# Side-chain recognition in a minibinder for an addiction module antidote protein

The target is an addiction module antidote protein.

Target sequence: METTRFDIADYLDSEEMIAEYLNTVLEDGDSSDLIVAIGHIAKSIGMTKIAEKTGMSRPSLYKALSDGAKPQFGTIMKVLKAIGGQIKVKPMSA

Starting binder sequence: SRRLVGLYAADLKVMTRRLREKGATAEEFRRALEAANDEYLEKTGRPFMSRAEMEATIEEYAQ

Folding the sequences together gives this model.
């Protein structure tokens, strides 16, 4: 089965691209979109590296970031920290 | 819900910037959009964008 499969993780190869992706999802998406986006970013960086940084097993990390998952907020914060992200709160623009 | 639109907008923005940085041709850009449409149609039953939207997007990229 040889096809060119689209995988957004292949496009997330710099800090700037990762930040733009995450910020766009935070502005326009819901929590499910955010979990999927974090999963794509973790895949781009390397799931083993993220598992090590978070102290999670790789199976637990994969499960937490799967489509449809409902991880605890503490887990999301831990993964965000591991990928080098920060959450900053801004007033609503409109 | 709007989850298809929100995530797709982020995907498109990142794809476009990365491909421009690499100097991708309009043909390469078209192939990337077609691959994304195929993947999203397979997974969700909906394409990433309509054919008309795709052609307009490719035209903007080629400028």
């Amino acid at each position: 089965m040889e096809t060119t499969r689209f995988d957004i993780a292949d496009y997330l190869d710099s800090e700037e691209m990762i930040a733009e992706y995450l910020n766009t999802v935070l502005e326009d998406g819901d929590s499910s979109d955010l979990i999927v986006a974090i999963g794509h970013i973790a895949k781009s960086i390397g799931m083993t590296k993220i598992a090590e940084k978070t102290g999670m097993s790789r199976p637990s990390l994969y499960k937490a970031l799967s489509d449809g998952a409902k991880p605890q907020f503490g887990t999301i914060m831990k993964v965000l920290k591991a990928i080098g992200g920060q959450i900053k709160v801004k007033p609503m623009s409109a | 819900s709007r989850r298809l639109v929100g995530l797709y907008a982020a995907d498109l923005k990142v794809m476009t910037r990365r491909l421009r940085e690499k100097g991708a041709t309009a043909e390469e850009f078209r192939r990337a959009l077609e691959a994304a449409n195929d993947e999203y149609l397979e997974k969700t039953g909906r394409p990433f964008m309509s054919r008309a939207e795709m052609e307009a997007t490719i035209e903007e990229y080629a400028q």

Every structure and outcome here is computed, so statements about binding describe a predicted interface and rest on no experiment.

## The first helix and its flanks

The first candidate carries D11→Y/R17→H, both in the binder's first helix. Under these substitutions, predicted affinity for the target holds steady. The tyrosine still lies against target I8, but trades the aspartate's hydrogen bond to target Y21 for one to the backbone of target F6. The histidine replaces salt bridges to target E16 and E20 with a hydrogen bond to E20. Gains and losses may cancel, and the starting sequence remains the working design.

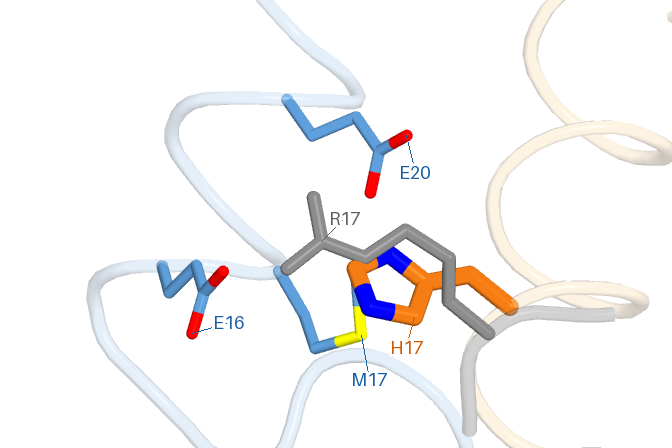
R17→H beside target E16, M17 and E20, with the old side chain gray, the new one orange and target residues blue. The close-ups each come from a single predicted structure, whose polar contacts are dashed; some don't hold up in repeat predictions, and the text doesn't count them.

R3→M/L19→K yields a binder predicted to grip the target less firmly than the working design. Binder R3, in the opening loop, only grazes target D30, D33 and D67, while binder L19 rests on target Y11. The candidate cannot be placed reliably on the target. Removing a positive charge near acidic residues could be costly, as could adding one at a nonpolar contact.

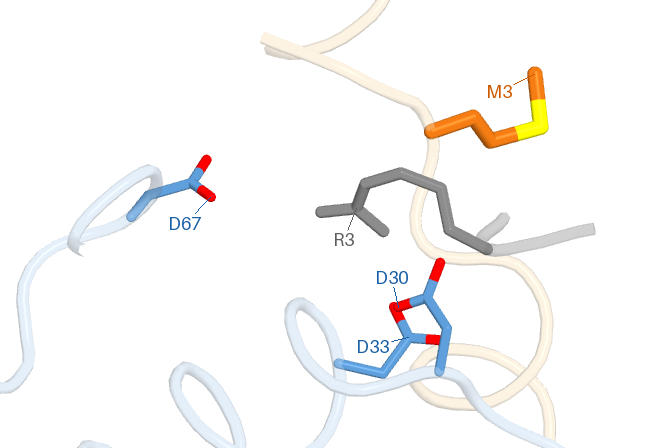
R3→M laid onto the earlier design's pose, near target D30, D33 and D67.

Relative to the working design, V14→K/L19→Y seems to strongly disfavor complex formation in the model. Binder V14 sits among target Y11, L12, M17 and Y21, a largely nonpolar setting that probably suits a long, charged lysine poorly. No dependable bound structure emerges, however, and the larger ring at binder position 19 may share the blame.

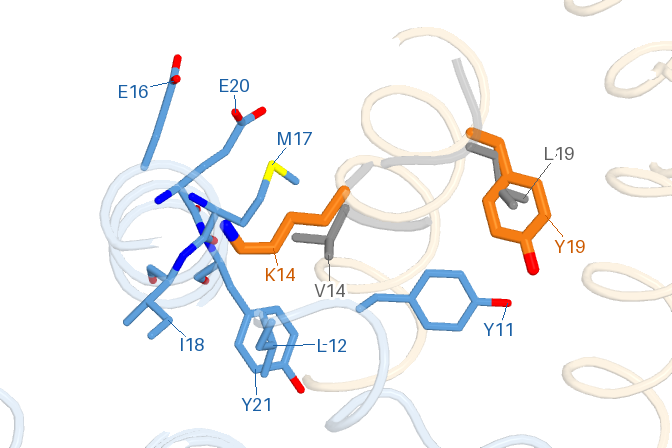
V14→K/L19→Y superimposed on the earlier design's pose, with target residues including Y11, L12, M17 and Y21.

The reading for M15→H/E39→D is a large loss in predicted affinity. Binder M15 lies against the rings of target F6 and Y11, and binder E39, on the second helix, touches F6 and forms a salt bridge with target R5. The new contacts are uncertain. Histidine is more polar and less pliable than methionine, and the shorter aspartate may not reach the arginine.

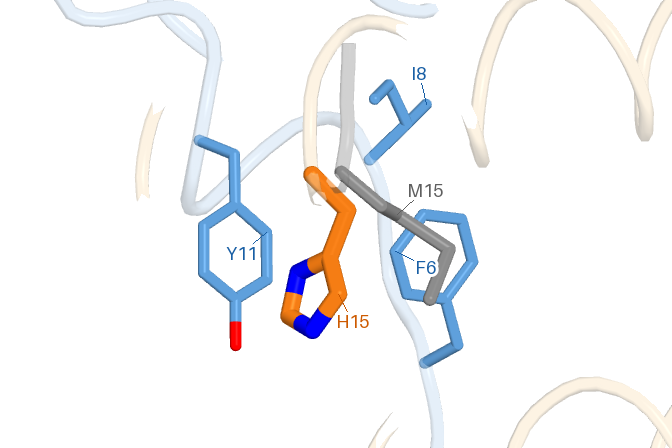
M15→H beside target F6, I8 and Y11.

Candidate E21→L/E39→D, modelled against the target, shows a gain in affinity. Binder E21 holds a negative charge close to target E16; leucine removes that charge and just brushes target M17. Binder D39 keeps the contact with target F6 but loses the salt bridge to R5, while binder R3 gains one to target D67. Relief of repulsion is a plausible cause, although neither substitution is tested alone. The tolerance of D39 here also casts suspicion on histidine in the previous candidate. Both substitutions enter the working design.

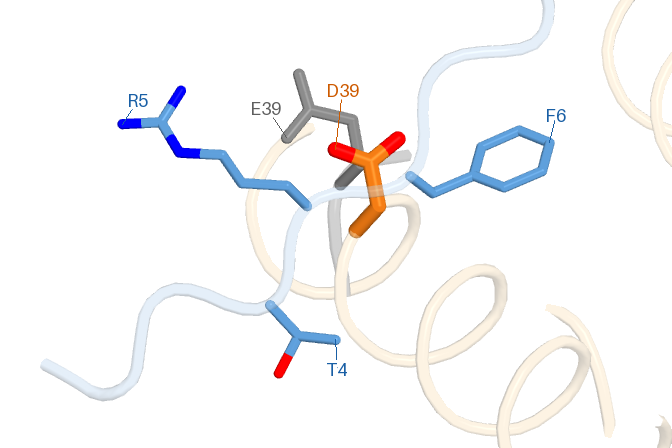
E39→D beside target T4, R5 and F6.

Under R17→M, computed affinity stays about level. Methionine remains against target E20 but gives up the arginine's salt bridges to E16 and E20. Binder K13 now pairs with target E20, which may compensate. The working design keeps its arginine.

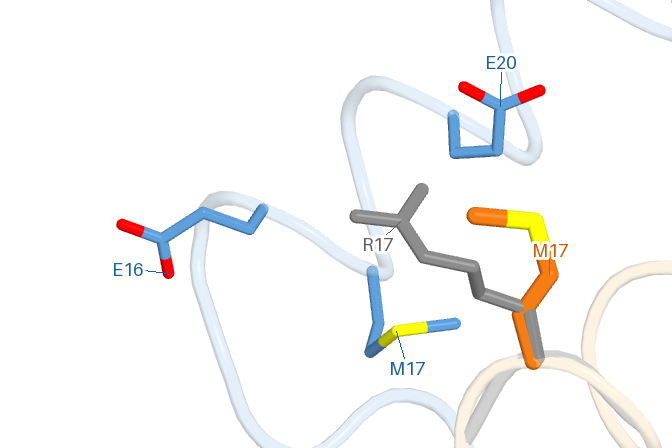
R17→M with target E16, M17 and E20.

V14→R/R18→I yields a binder expected to hold the target far less firmly than the working design. Binder V14 nestles among target I8, M17, E20 and Y21, while binder R18 lies along target Y11 and M17 and forms a salt bridge with D13. The candidate has no trustworthy placement. A long cation at position 14 again accompanies a large loss, though isoleucine's inability to pair with the aspartate could also matter.

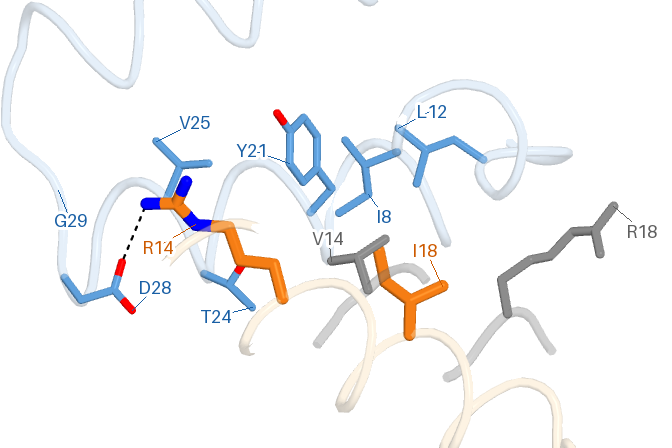
V14→R/R18→I with target residues including I8, L12, Y21 and T24.

## Around target F6 and the acidic rim

Relative to the working design, A36→Y/D39→Y appears to leave predicted complex formation unaffected. Both second-helix positions touch target F6 before and after, so the added rings find no new partner. Elsewhere, binder L7 and A10 gain packing while binder R3 loses its salt bridges to target D33 and D67. Neither tyrosine is retained.

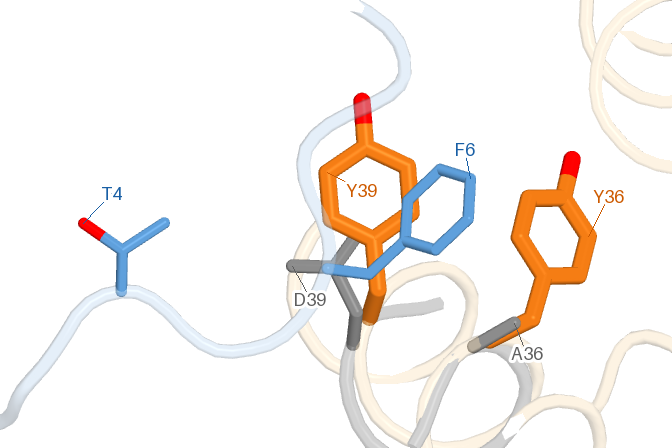
A36→Y/D39→Y beside target T4 and F6.

For K13→Y, the prediction is a loss in affinity. The binder's lysine makes only glancing contact with target T24, and the tyrosine does little more with E20 and T24. Binder R3 loses its salt bridge to target D33 as binder L7 comes against that residue. These small shifts do not clearly explain the result, and lysine stays.

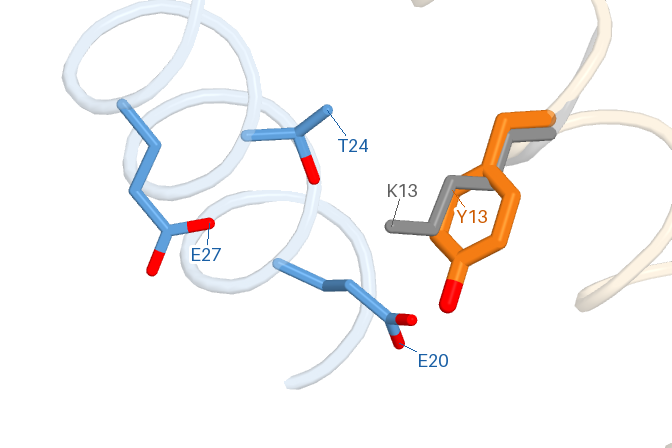
K13→Y near target E20, T24 and E27.

Candidate R3→H/M15→Y shows a large drop in computed affinity. In the working design, binder R3 lies against target S32 and D33 and forms salt bridges with D33 and D67, which a mostly neutral histidine would struggle to maintain. Tyrosine may also be too bulky where binder M15 meets target F6 and Y11. The bound arrangement is unresolved, and the two effects cannot be separated.

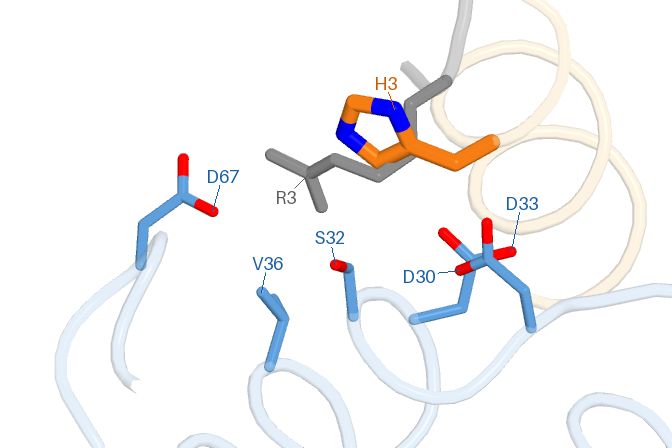
R3→H near target D30, S32, D33, V36 and D67.

Under M15→I/A36→F, predicted affinity is essentially unchanged. Isoleucine preserves methionine's contacts with target F6 and Y11, and phenylalanine meets F6 as alanine does. Binder position 15 thus seems to accept another aliphatic side chain of similar size. The pair is not carried forward.

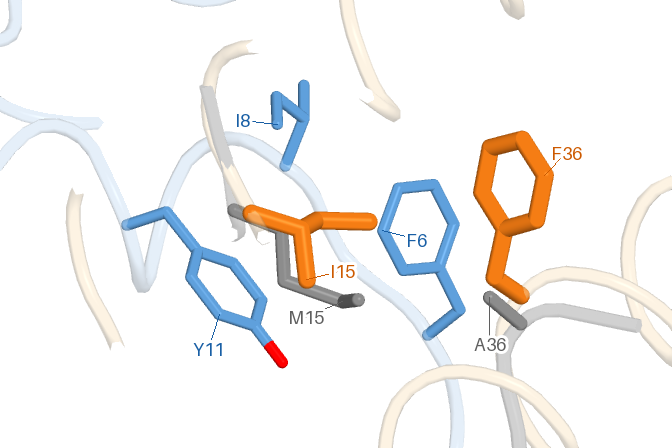
M15→I/A36→F with target F6, I8 and Y11.

## The surface near target Y21 and the outer contacts

D11→E yields a binder predicted to grip the target more firmly than the working design. Glutamate keeps the packing against target F6, I8 and Y21 and the hydrogen bond to Y21, and with its extra methylene it also forms a hydrogen bond to target H40. Nearby, binder L7 gains contact with target D33 and A37, and binder A10 with target V25, although binder R3 loses its bridge to D33. The gain may reflect better seating of this stretch of helix. E11 joins the working design.

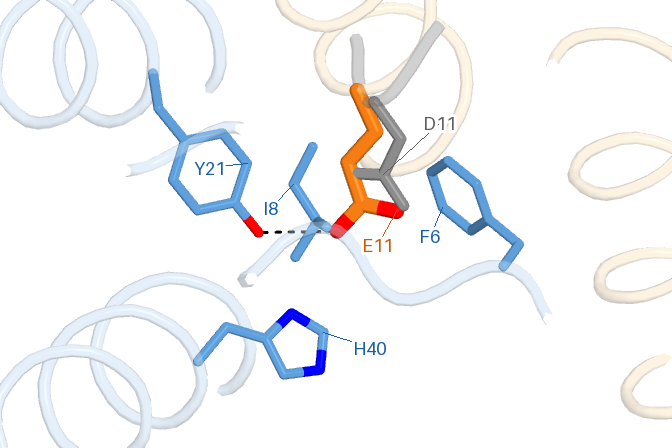
D11→E among target F6, I8, Y21 and H40.

Relative to the working design, L4→F seems to make no difference to modelled complex formation. The leucine in the binder's loop scarcely reaches target D33, whereas phenylalanine rests against target D67, and binder L7 loses touch with target A37. A nonpolar ring probably has little to gain beside a carboxylate. Leucine is kept.

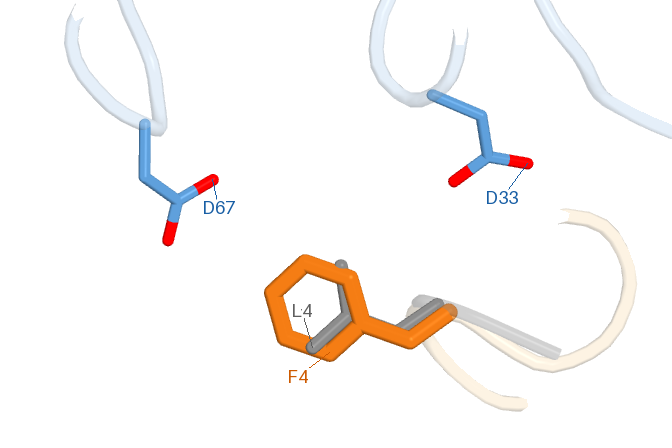
L4→F near target D33 and D67.

The reading for E42→I is probably no real difference in predicted affinity. Neither side chain at this second-helix position makes a lasting contact with the target in this comparison, which is consistent with the neutral result. The working design is unchanged.

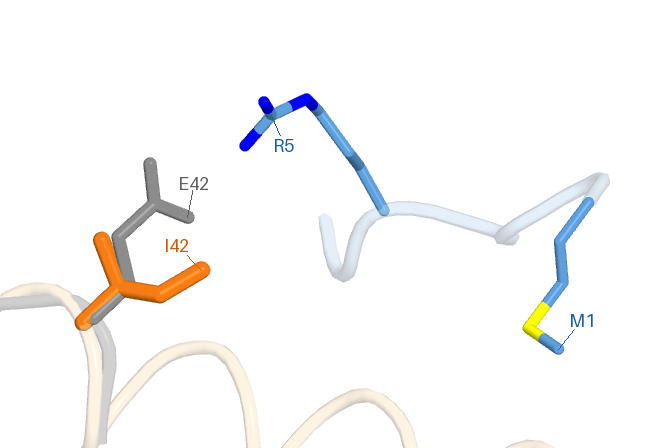
E42→I with target M1 and R5.

Candidate E11→V, modelled against the target, shows no appreciable change in affinity. Valine retains the packing against target F6, I8 and Y21 but cannot form the hydrogen bonds to Y21 and H40, so those bonds appear dispensable. One interpretation is that glutamate repays the cost of partly burying a charge through hydrogen bonding, valine avoids that cost, and the shorter aspartate repays it less fully. Glutamate stays in the working design.

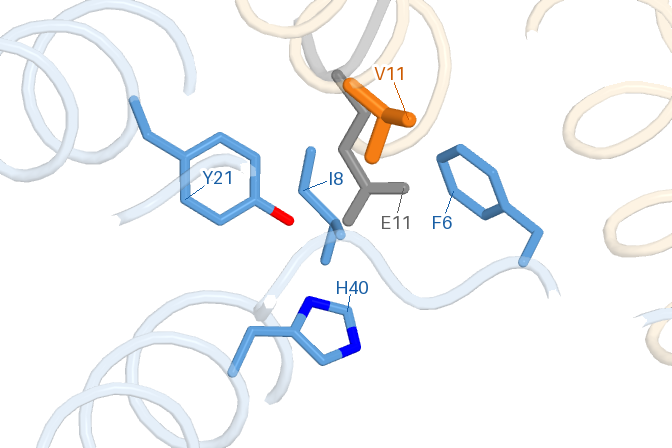
E11→V among target F6, I8, Y21 and H40.

## The aromatic patch and the binder's loop

Under A36→L, predicted affinity for the target goes up. Leucine meets target F6 just as alanine does, and binder Y8 loses its contact with that ring. With no new partner, the likely benefit is fuller nonpolar coverage of F6. Tyrosine and phenylalanine bring no net gain here, which suggests that shape matters as well as size, although each comes with another substitution. L36 is carried forward.

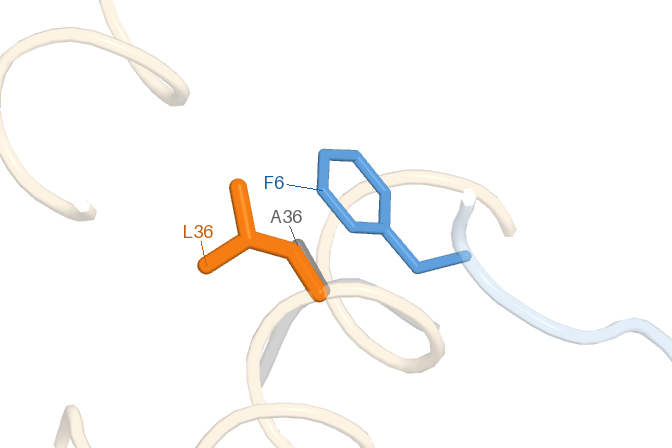
A36→L beside target F6.

L4→H/M15→I yields a binder expected to hold the target about as firmly as the working design. Where leucine merely skims target D33 and D67, histidine forms hydrogen bonds to both and touches S32. Isoleucine again maintains contact with target F6 and Y11, while binder E11 loses its hydrogen bond to target H40. The new polar contacts may do little more than replace bonds to water. Neither substitution is adopted.

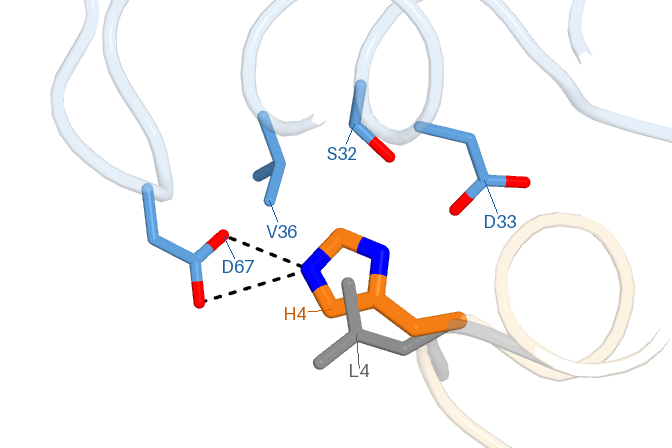
L4→H near target S32, D33, V36 and D67.

Relative to the working design, M15→W is predicted to strongly disfavor complex formation. Tryptophan still touches target F6 and Y11, but binder R18 no longer packs against target D13, and binder L19 loses target Y11. The rigid indole probably crowds the site and displaces the next turn of the helix. This single substitution supports the suspicion raised by histidine and tyrosine that rings fit poorly at position 15. Methionine stays.

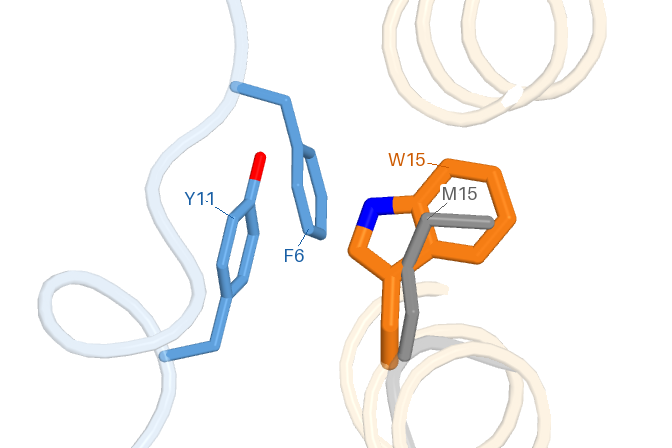
M15→W beside target F6 and Y11.

## The interface as a whole

The best design overall carries D11→E/E21→L/A36→L/E39→D. It is predicted to bind far better than the starting sequence, and its interface is modelled with confidence.

Final binder sequence: SRRLVGLYAAELKVMTRRLRLKGATAEEFRRALEALNDDYLEKTGRPFMSRAEMEATIEEYAQ

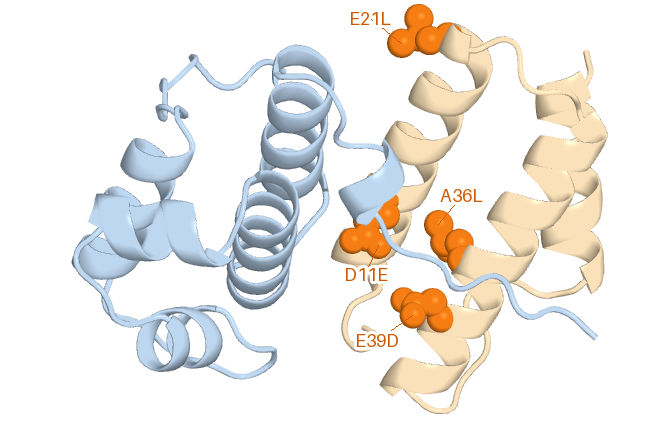
The whole final complex, with the target pale blue, the binder pale orange and side chains that differ from the start shown as orange spheres.

The predictions favor a binder that meets the target's nonpolar surface with aliphatic side chains of moderate size. On the first helix, L7 and A10 cover target Y21, T24, V25, V36 and A37, V14 fits against target I8 and Y21, and L19 rests on target Y11. Binder position 15 suits methionine or isoleucine against target F6 and Y11, and leucine at binder position 36 meets F6 from the second helix. At binder position 11, glutamate and valine serve about equally well.

Around this core, the predictions favor charges that complement the target's acidic residues. Binder R3, K13, R17 and R18 pair with target D67, D28, E20 and D13, respectively, though R17 can give way to methionine. A neutral residue at binder position 21 appears preferable to an acid near target E16, on the evidence of a paired substitution. Extra contacts from binder position 4 bring no evident benefit. The clearest thing to avoid is a bulky ring at binder position 15, and tyrosine at 13 is also unfavorable. Paired substitutions further argue against long cations at 14 and, less conclusively, against replacing binder R3, R18 or L19.